The target is a GNAT-family acetyltransferase from Deferribacterales. The site considered here is a mostly helical surface, with a hydrophobic center bordered by polar and charged side chains and a strand region to one side.

Target sequence: MSEIKIRNMTIDDLPKIYRLGEKVFTLNKYPNLHRVWDENEVVEFFVNDKESCFVAVDEKNEIAGFILSYIIHKASIRYGYLVWLCIDKQYEKQGIASILFDKFLEHMKKNDVETVIVDVEKSNEKALNFFRNKGFSSPKEQIYLTLNLKDKK

The binder is a 70-residue miniprotein with two helices.

Starting sequence: GLTKEEIIKLMEKQAEKIKTKELPYYDGMRKIAVDAGDKKKAKYYAEMYKFADKRFTDAEEHLAKLRAER

Modelled complex:
């Protein structure tokens, strides 16, 4: 098993993070358009809250997985939003998702975050089981509706 | 792929949003809160301005480095 280190993302990681997400996240699995994986998504997380974003790297500095997240600052409360969690297929079943999540949670606690949010497609049983095992509870289902303006006259 | 040129272009767009949208918004909302005597809101918007300014400065520093590497 390769030795895995967790660290914050850097500017040099962006192409690798983008490429890994391309392999794992497909548009037909995300009917919600604001969760589209594209180049701007990776750059946005870097610019807006790179300190809340982590990579798992092996001894060759290859990216085994990542978390992209941010802190939502309200006047009286802070909450964290874990948006993307990705593990490279060849690194699966090594506990890396848990190690990444634990680093993310440590960061959120250090920043006085009171609540952490994650969105999971209802059909994604693997992700649902992972987050439930991490203590997420009381799921709320939402209906996502769209209106295509290109067809409106 | 995500190339260096694409990173520069996208980061410029993000920095422009911070400069033209976020910074003026937080500064304006802070002033409104000060005029209303709402010290809690004034402090909140001042902190949000500080966060946005740090993000802008950091983005500009990275952009300068990336452009120099071209």
């Amino acid at each position: 098993m390769s030795e895995i280190k967790i660290r914050n993302m850097t500017i040099d990681d962006l192409p690798k993070i983008y490429r890994l997400g391309e392999k794992v996240f497909t548009l037909n699995k995300y009917p919600n358009l604001h969760r589209v994986w594209d180049e701007n998504e990776v750059v946005e997380f870097f610019v807006n809250d790179k300190e809340s974003c982590f990579v798992a790297v092996d001894e060759k500095n290859e990216i085994a997985g990542f978390i992209l997240s941010y802190i939502i600052h309200k006047a009286s409360i802070r909450y964290g939003y874990l948006v993307w969690l990705c593990i490279d297929k060849q690194y699966e079943k090594q506990g890396i998702a848990s190690i990444l999540f634990d680093k993310f949670l440590e960061h959120m606690k250090k920043n006085d975050v009171e609540t952490v949010i994650v969105d999971v497609e209802k059909s994604n049983e693997k992700a649902l089981n992972f987050f439930r095992n991490k203590g997420f509870s009381s799921p709320k289902e939402q209906i996502y509706l769209t209106l295509n303006l290109k067809d409106k006259k | 792929g995500l190339t260096k040129e694409e990173i520069i272009k996208l980061m410029e767009k993000q920095a422009e949003k911070i400069k033209t949208k976020e910074l003026p918004y937080y500064d304006g909302m802070r002033k409104i809160a000060v005029d209303a005597g709402d010290k809690k809101k004034a402090k909140y918007y001042a902190e949000m301005y500080k966060f946005a300014d740090k993000r802008f400065t950091d983005a500009e520093e990275h952009l300068a480095k990336l452009r120099a590497e071209r």

The binder's opening loop and first helix lie across target residues L14, P15 and Y18 and the stretch from E39 to V47. Its second helix runs from target H73, K74 and A75, past N48 and K50, to F46 and I11.

Each candidate is made from the parent sequence, meaning the best design so far, and is compared with it. All structures are modeled, and every verdict on binding is a prediction from an interface score, not a measurement.

## Candidate 1: I7→V and D58→P

Binder I7, in the first helix, rests against target L14 and P15, while D58, in the second, forms a salt bridge with target K50. The pair of mutations is computed to be strongly unfavorable, and no reliable pose emerges. Proline probably disrupts the helix, though the shorter valine may also cost packing.

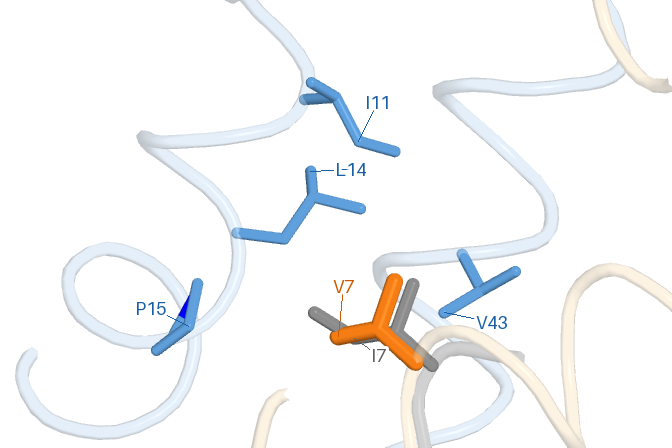
I7→V, with the old side chain in gray, the new one in orange, and target I11, L14, P15 and V43 in blue. Only one of the repeated predictions is pictured each time, with dashes for its possible hydrogen bonds; the text goes by what most predictions agree on, which may be fewer bonds.

## Candidate 2: A59→Y and L66→Y

On the second helix, A59 grazes target V47 and L66 lies against target I11. By the score, this candidate is far inferior. It cannot be placed with confidence, perhaps because one or both tyrosines are too bulky for the space.

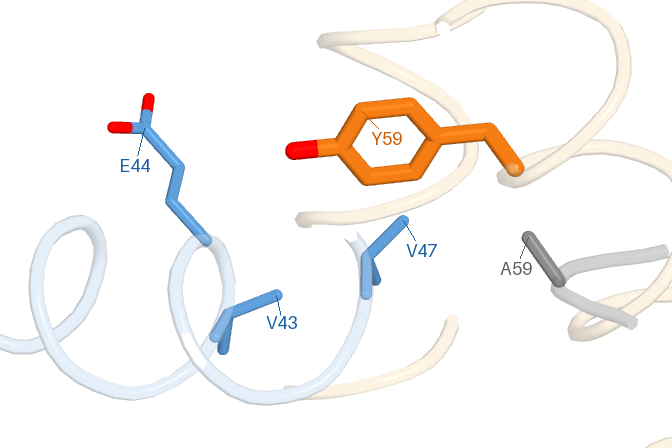
A59→Y beside target V43, E44 and V47.

## Candidate 3: M11→L and H62→L

Both binder residues meet the hydrophobic center: M11 contacts target F46 and V47, and H62 contacts target I11 and F46. The result is computed to be very unfavorable, with no dependable pose. Since leucine is nonpolar, shape may matter here as well as hydrophobicity.

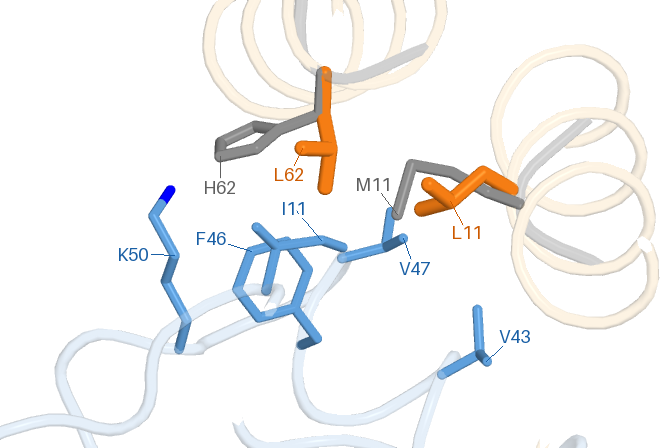
M11→L and H62→L laid onto the parent's pose, with target I11, V43, F46, V47 and K50.

## Candidate 4: M11→F and R30→H

M11 sits on target F46 and V47, whereas R30, further along the first helix, has no steady partner on the target. The candidate is markedly inferior by the score. Yet F11 reaches target I11, L14 and V43 as well as F46 and V47, and H30 stays out of the interface. The contacts do not explain the loss, although a rigid ring may fit less well than flexible methionine.

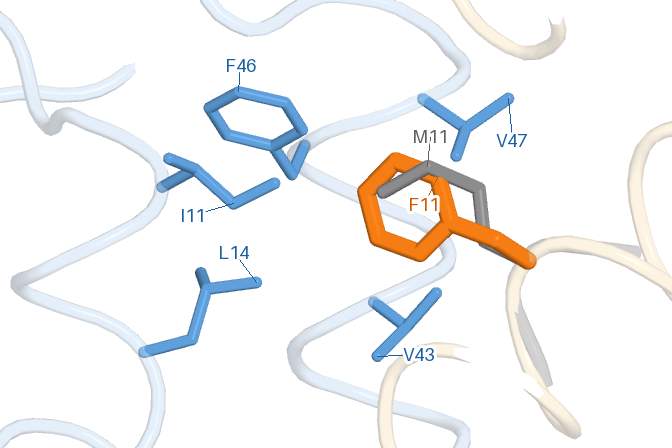
M11→F among target I11, L14, V43, F46 and V47.

## Candidate 5: E6→Y and M11→Q

E6, early in the first helix, lies near the like charge of target E39, and M11 covers target F46 and V47. This combination is computed to be unfavorable. The binder adopts another pose, in which neither new residue holds a contact. Polar glutamine plausibly suits the nonpolar patch poorly.

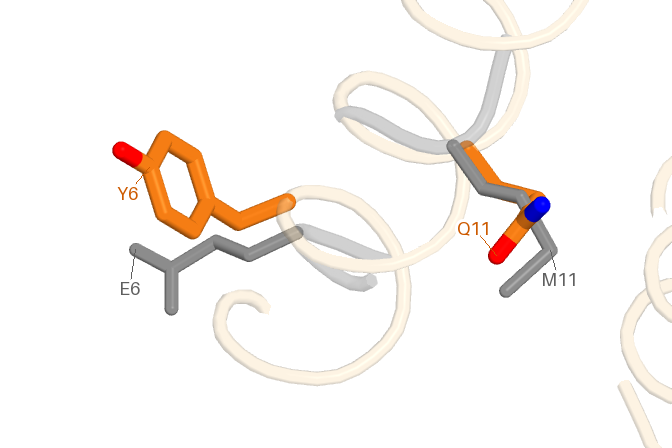
E6→Y and M11→Q, with the old binder laid onto the new pose and no target residue close enough to draw.

## Candidate 6: R55→E and D58→G

On the second helix, R55 leans on target N48 and hydrogen-bonds to it, while D58 pairs with target K50. The score is essentially unchanged, and the parent sequence is kept. The pose differs, with neither E55 nor G58 engaging the target, so the tie says little about the worth of the original bonds.

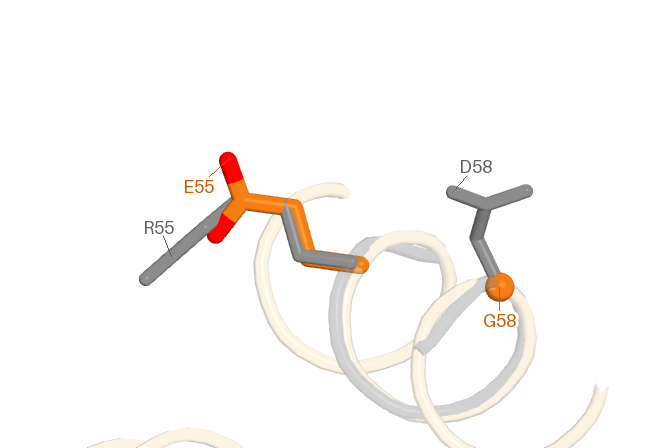
R55→E and D58→G, with the old binder overlaid on the new pose and no target residue in range.

## Candidate 7: F51→E and H62→K

Binder F51 lies against target H73, and H62 against target I11 and F46. The mutations leave the design inferior by the score. K62 keeps both partners, but binder E51 only brushes H73. Elsewhere, M11 adds contacts with target I11 and V43, and Q14 bonds to target N48. Lost packing at H73, or a charge beside the hydrophobic center, may outweigh those gains.

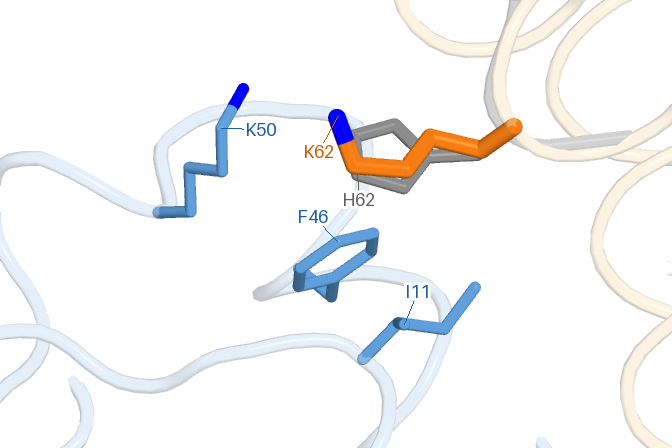
H62→K near target I11, F46 and K50.

## Candidate 8: Q14→V and R55→P

Q14, in the first helix, hydrogen-bonds to target N40 and E44 and touches E44 and V47; R55 bonds to target N48. The change is computed to be about neutral and is not carried forward. V14 retains the packing without the bonds, P55 skims target V47 and N48, and binder A59 settles against V47. The lost hydrogen bonds seem dispensable, or are offset by the new packing.

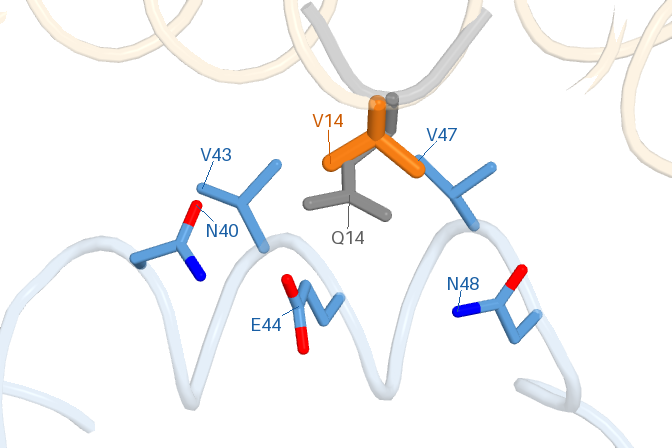
Q14→V with target N40, V43, E44, V47 and N48.

## Candidate 9: Y44→F and R55→N

Y44, on the second helix, hydrogen-bonds to the backbone of target H73 and rests on K74 and A75. R55 engages target N48. This candidate is superior by the score and becomes the parent sequence.

F44 gives up the bond but lies against all three target residues, and N55 touches N48 and bonds to its backbone. Binder Q14 also gains a bond to N48, while K54 comes near the like charge of target K50. A short amide may fit beside N48 better than arginine does, but neither mutation can be credited alone.

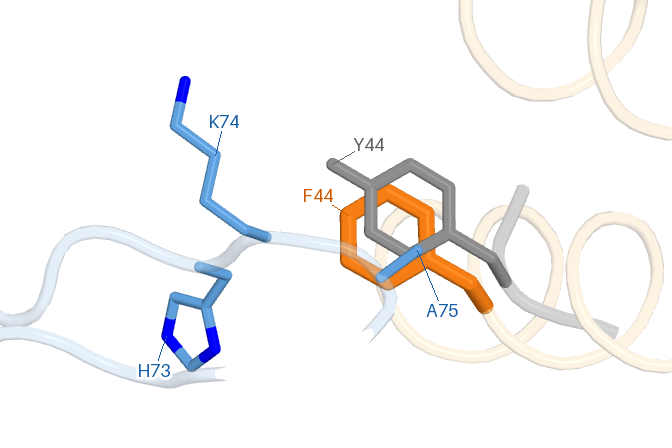
Y44→F against target H73, K74 and A75.

## Candidate 10: M11→E and I18→Q

M11 contacts target F46 and V47, and I18, two turns along, lightly meets target V47 and N48. Together the mutations are computed to be unfavorable. The pose changes, and neither new side chain has a lasting contact. The cost of burying glutamate against nonpolar residues is a likely cause.

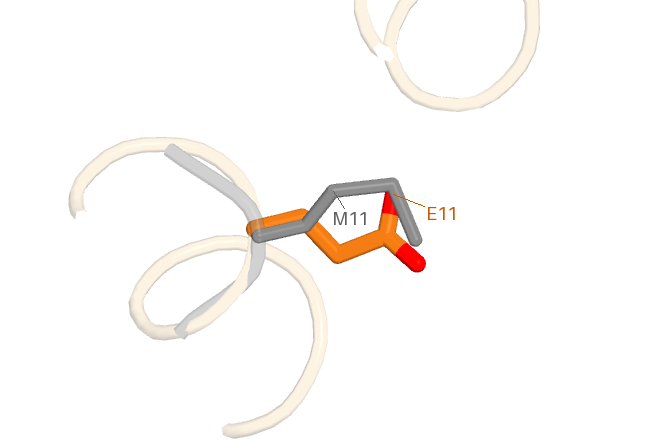
M11→E, with the old binder placed on the new pose and no target residue near enough to show.

## Candidate 11: N55→H and D58→L

N55 bonds to the backbone of target N48, and D58 bridges to target K50. Replacing both gives a design that is far inferior by the score. The binder sits differently, with H55 and L58 disengaged. These polar links may help set the pose, although candidate 6 loses contacts at both positions without a penalty.

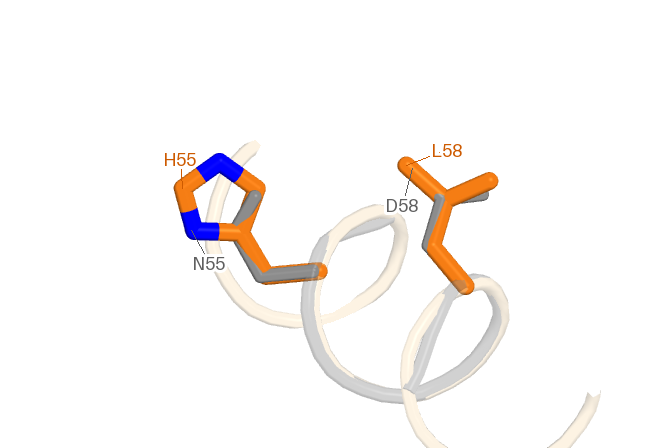
N55→H and D58→L, with the old binder superimposed on the new pose and no target residue in range.

## Candidate 12: L10→P and F51→M

L10 nestles against target E39, N40 and V43. In the current parent sequence, F51 only grazes target N48 and D49. The outcome is computed to be unfavorable. Neither replacement keeps a steady contact in the altered pose, and proline probably distorts the first helix while removing leucine's packing.

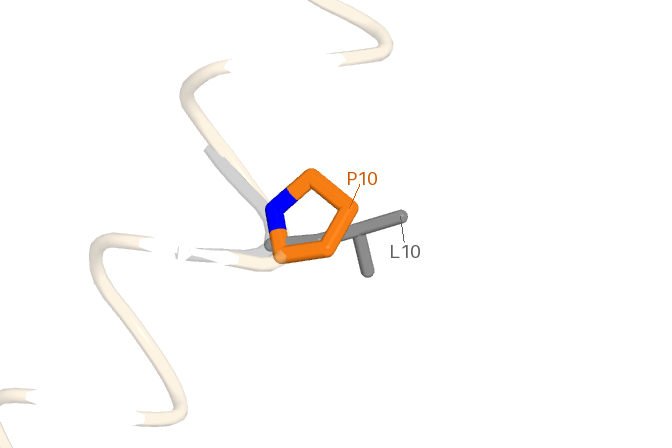
L10→P, with the old binder laid onto the new pose and no target residue nearby.

## Candidate 13: M11→L and A15→V

M11 lies on target F46 and V47; A15, a turn away, makes no regular target contact. By the score, the candidate is greatly inferior. The binder shifts, leaving both new residues without partners. The resemblance to candidate 3 suggests that branched leucine substitutes poorly for methionine, though valine's low helix propensity could contribute.

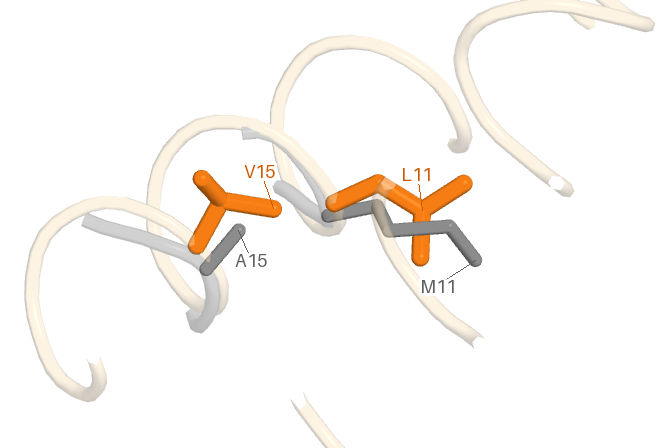
M11→L and A15→V, with the old binder overlaid on the new pose and no target residue close enough to draw.

## Candidate 14: M11→R and F44→Q

M11 meets target F46 and V47, while F44 covers target H73, K74 and A75. This exchange is computed to be unfavorable. The pose differs and both sets of contacts disappear, plausibly because polar side chains replace nonpolar packing on both helices at once.

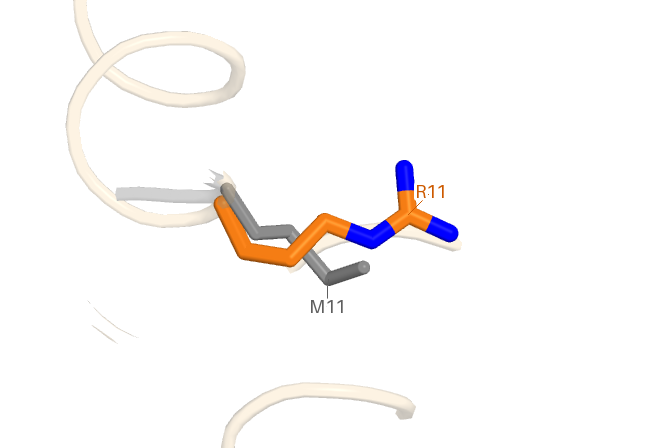
M11→R, with the old binder placed on the new pose and no target residue in range.

## Candidate 15: E6→L and F51→R

E6 sits close to the negative charge of target E39, and F51 skims target N48 and D49. The pair is computed to be favorable, and both mutations enter the parent sequence.

L6 now rests against E39, R51 both touches and hydrogen-bonds to target H73, and binder L2 adds a contact with target V42. Relief of charge repulsion and arginine's long reach are both plausible reasons, and their shares cannot be separated.

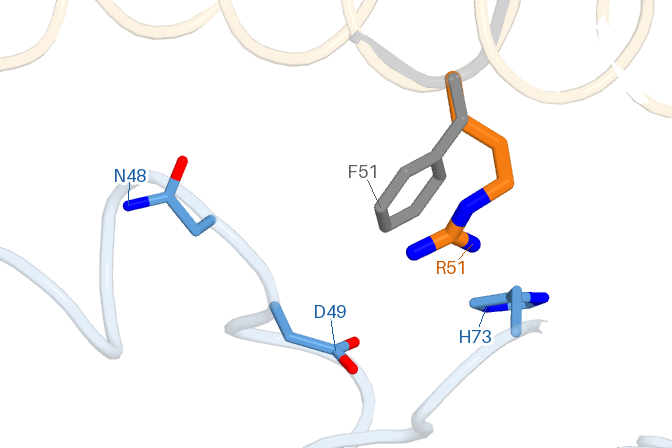
F51→R with target N48, D49 and H73.

## Candidate 16: I18→Y and N55→Y

Binder I18 brushes target V47 and N48, and N55 bonds to the N48 backbone. The double tyrosine is inferior by the score. Hydrogen bonds nevertheless form from binder Y18 to target N48, from Y55 to target E51, and from the G1 backbone to target E39. Binder K54 also moves clear of target K50. Losing asparagine's fit against N48 may outweigh all of this.

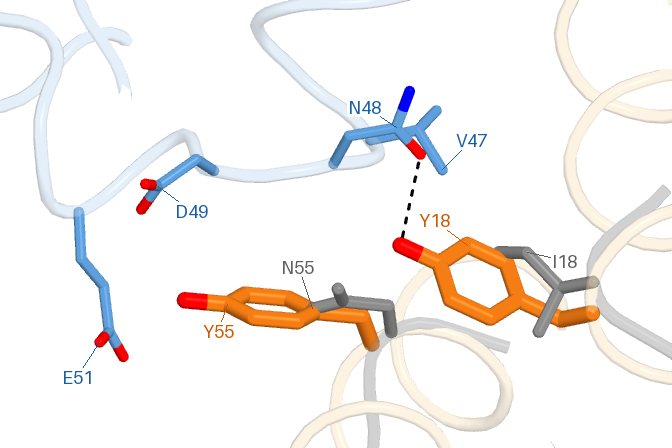
I18→Y and N55→Y near target V47, N48, D49 and E51.

## Candidate 17: L2→R and K54→H

L2, in the opening loop, is surrounded by target L14, P15, Y18, E39, V42 and V43. K54, on the second helix, lies near target K50 and forms a salt bridge with target E51. The mutations are computed to be highly unfavorable. R2 holds no steady contact and H54 scarcely reaches E51. Emptying leucine's largely nonpolar niche is probably costly, as may be the broken bridge.

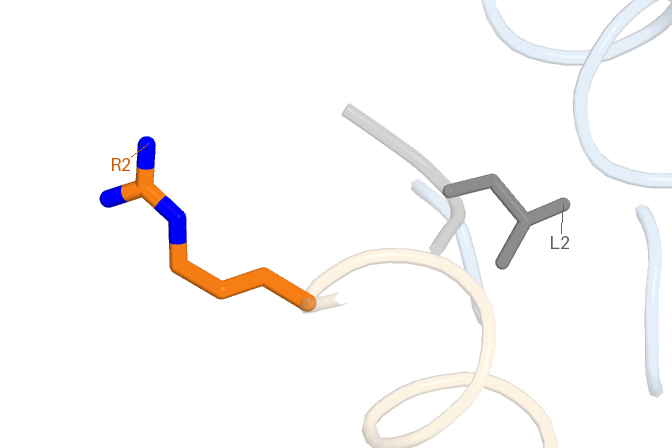
L2→R, with the old binder laid onto the new pose and no target residue near enough to show.

## Candidate 18: F44→Y and N55→F

F44 rests on target H73, K74 and A75, and N55 bonds to the backbone of target N48. Against the parent sequence, this candidate is inferior by the score. Y44 regains its bond to the H73 backbone, while F55 touches N48 without bonding. Again binder G1 bonds to target E39 and K54 leaves target K50. As in candidate 16, the missing bond to the N48 backbone is a possible cause.

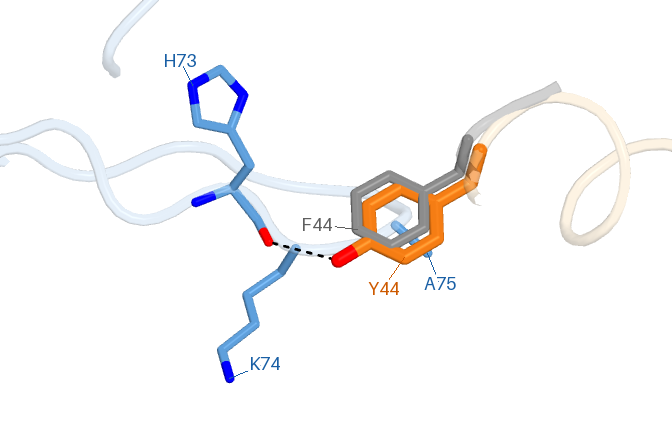
F44→Y beside target H73, K74 and A75.

## What the predictions favor

The best design is candidate 15, which carries E6→L, Y44→F, F51→R and R55→N. It is far superior to the start by the score, and its interface is predicted with confidence.

Final sequence: GLTKELIIKLMEKQAEKIKTKELPYYDGMRKIAVDAGDKKKAKFYAEMYKRADKNFTDAEEHLAKLRAER

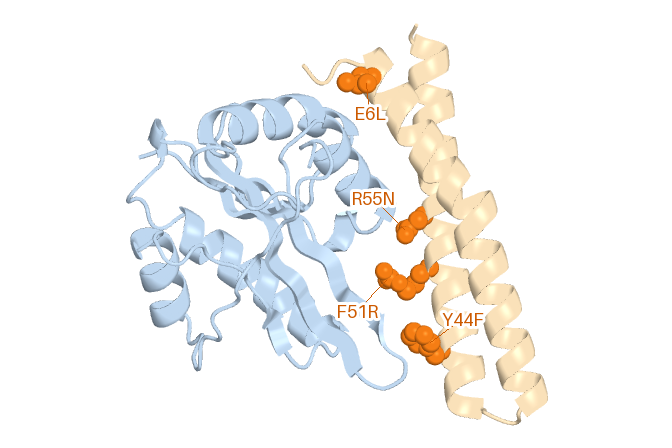
The whole final complex, with the target in pale blue, the binder in pale orange and the side chains that differ from the start as orange spheres.

Because the mutations come in pairs, preferences at single positions are inferences. The predictions favor a nonpolar face of binder L2, L6, I7, L10 and M11 over the target's helices, with H62 and L66 covering target I11. Flexible methionine appears especially suited to target F46 and V47, since every candidate that replaces it is inferior. Binder position 14 seems to accept either glutamine or valine.

Along the second helix, they favor an aromatic ring at 44, a long hydrogen-bond donor at 51 that joins M48 against target H73, and a short amide at 55 for the backbone of target N48. In the final model, binder E47, K54 and D58 add salt bridges to target R78, E51 and K50, respectively.

The predictions argue against charge at binder positions 2 and 11, an acid facing target E39, rings at 55, paired tyrosines at 59 and 66, and proline at 10 or 58. They favor side chains that match the local shape and polarity over those that merely add contacts.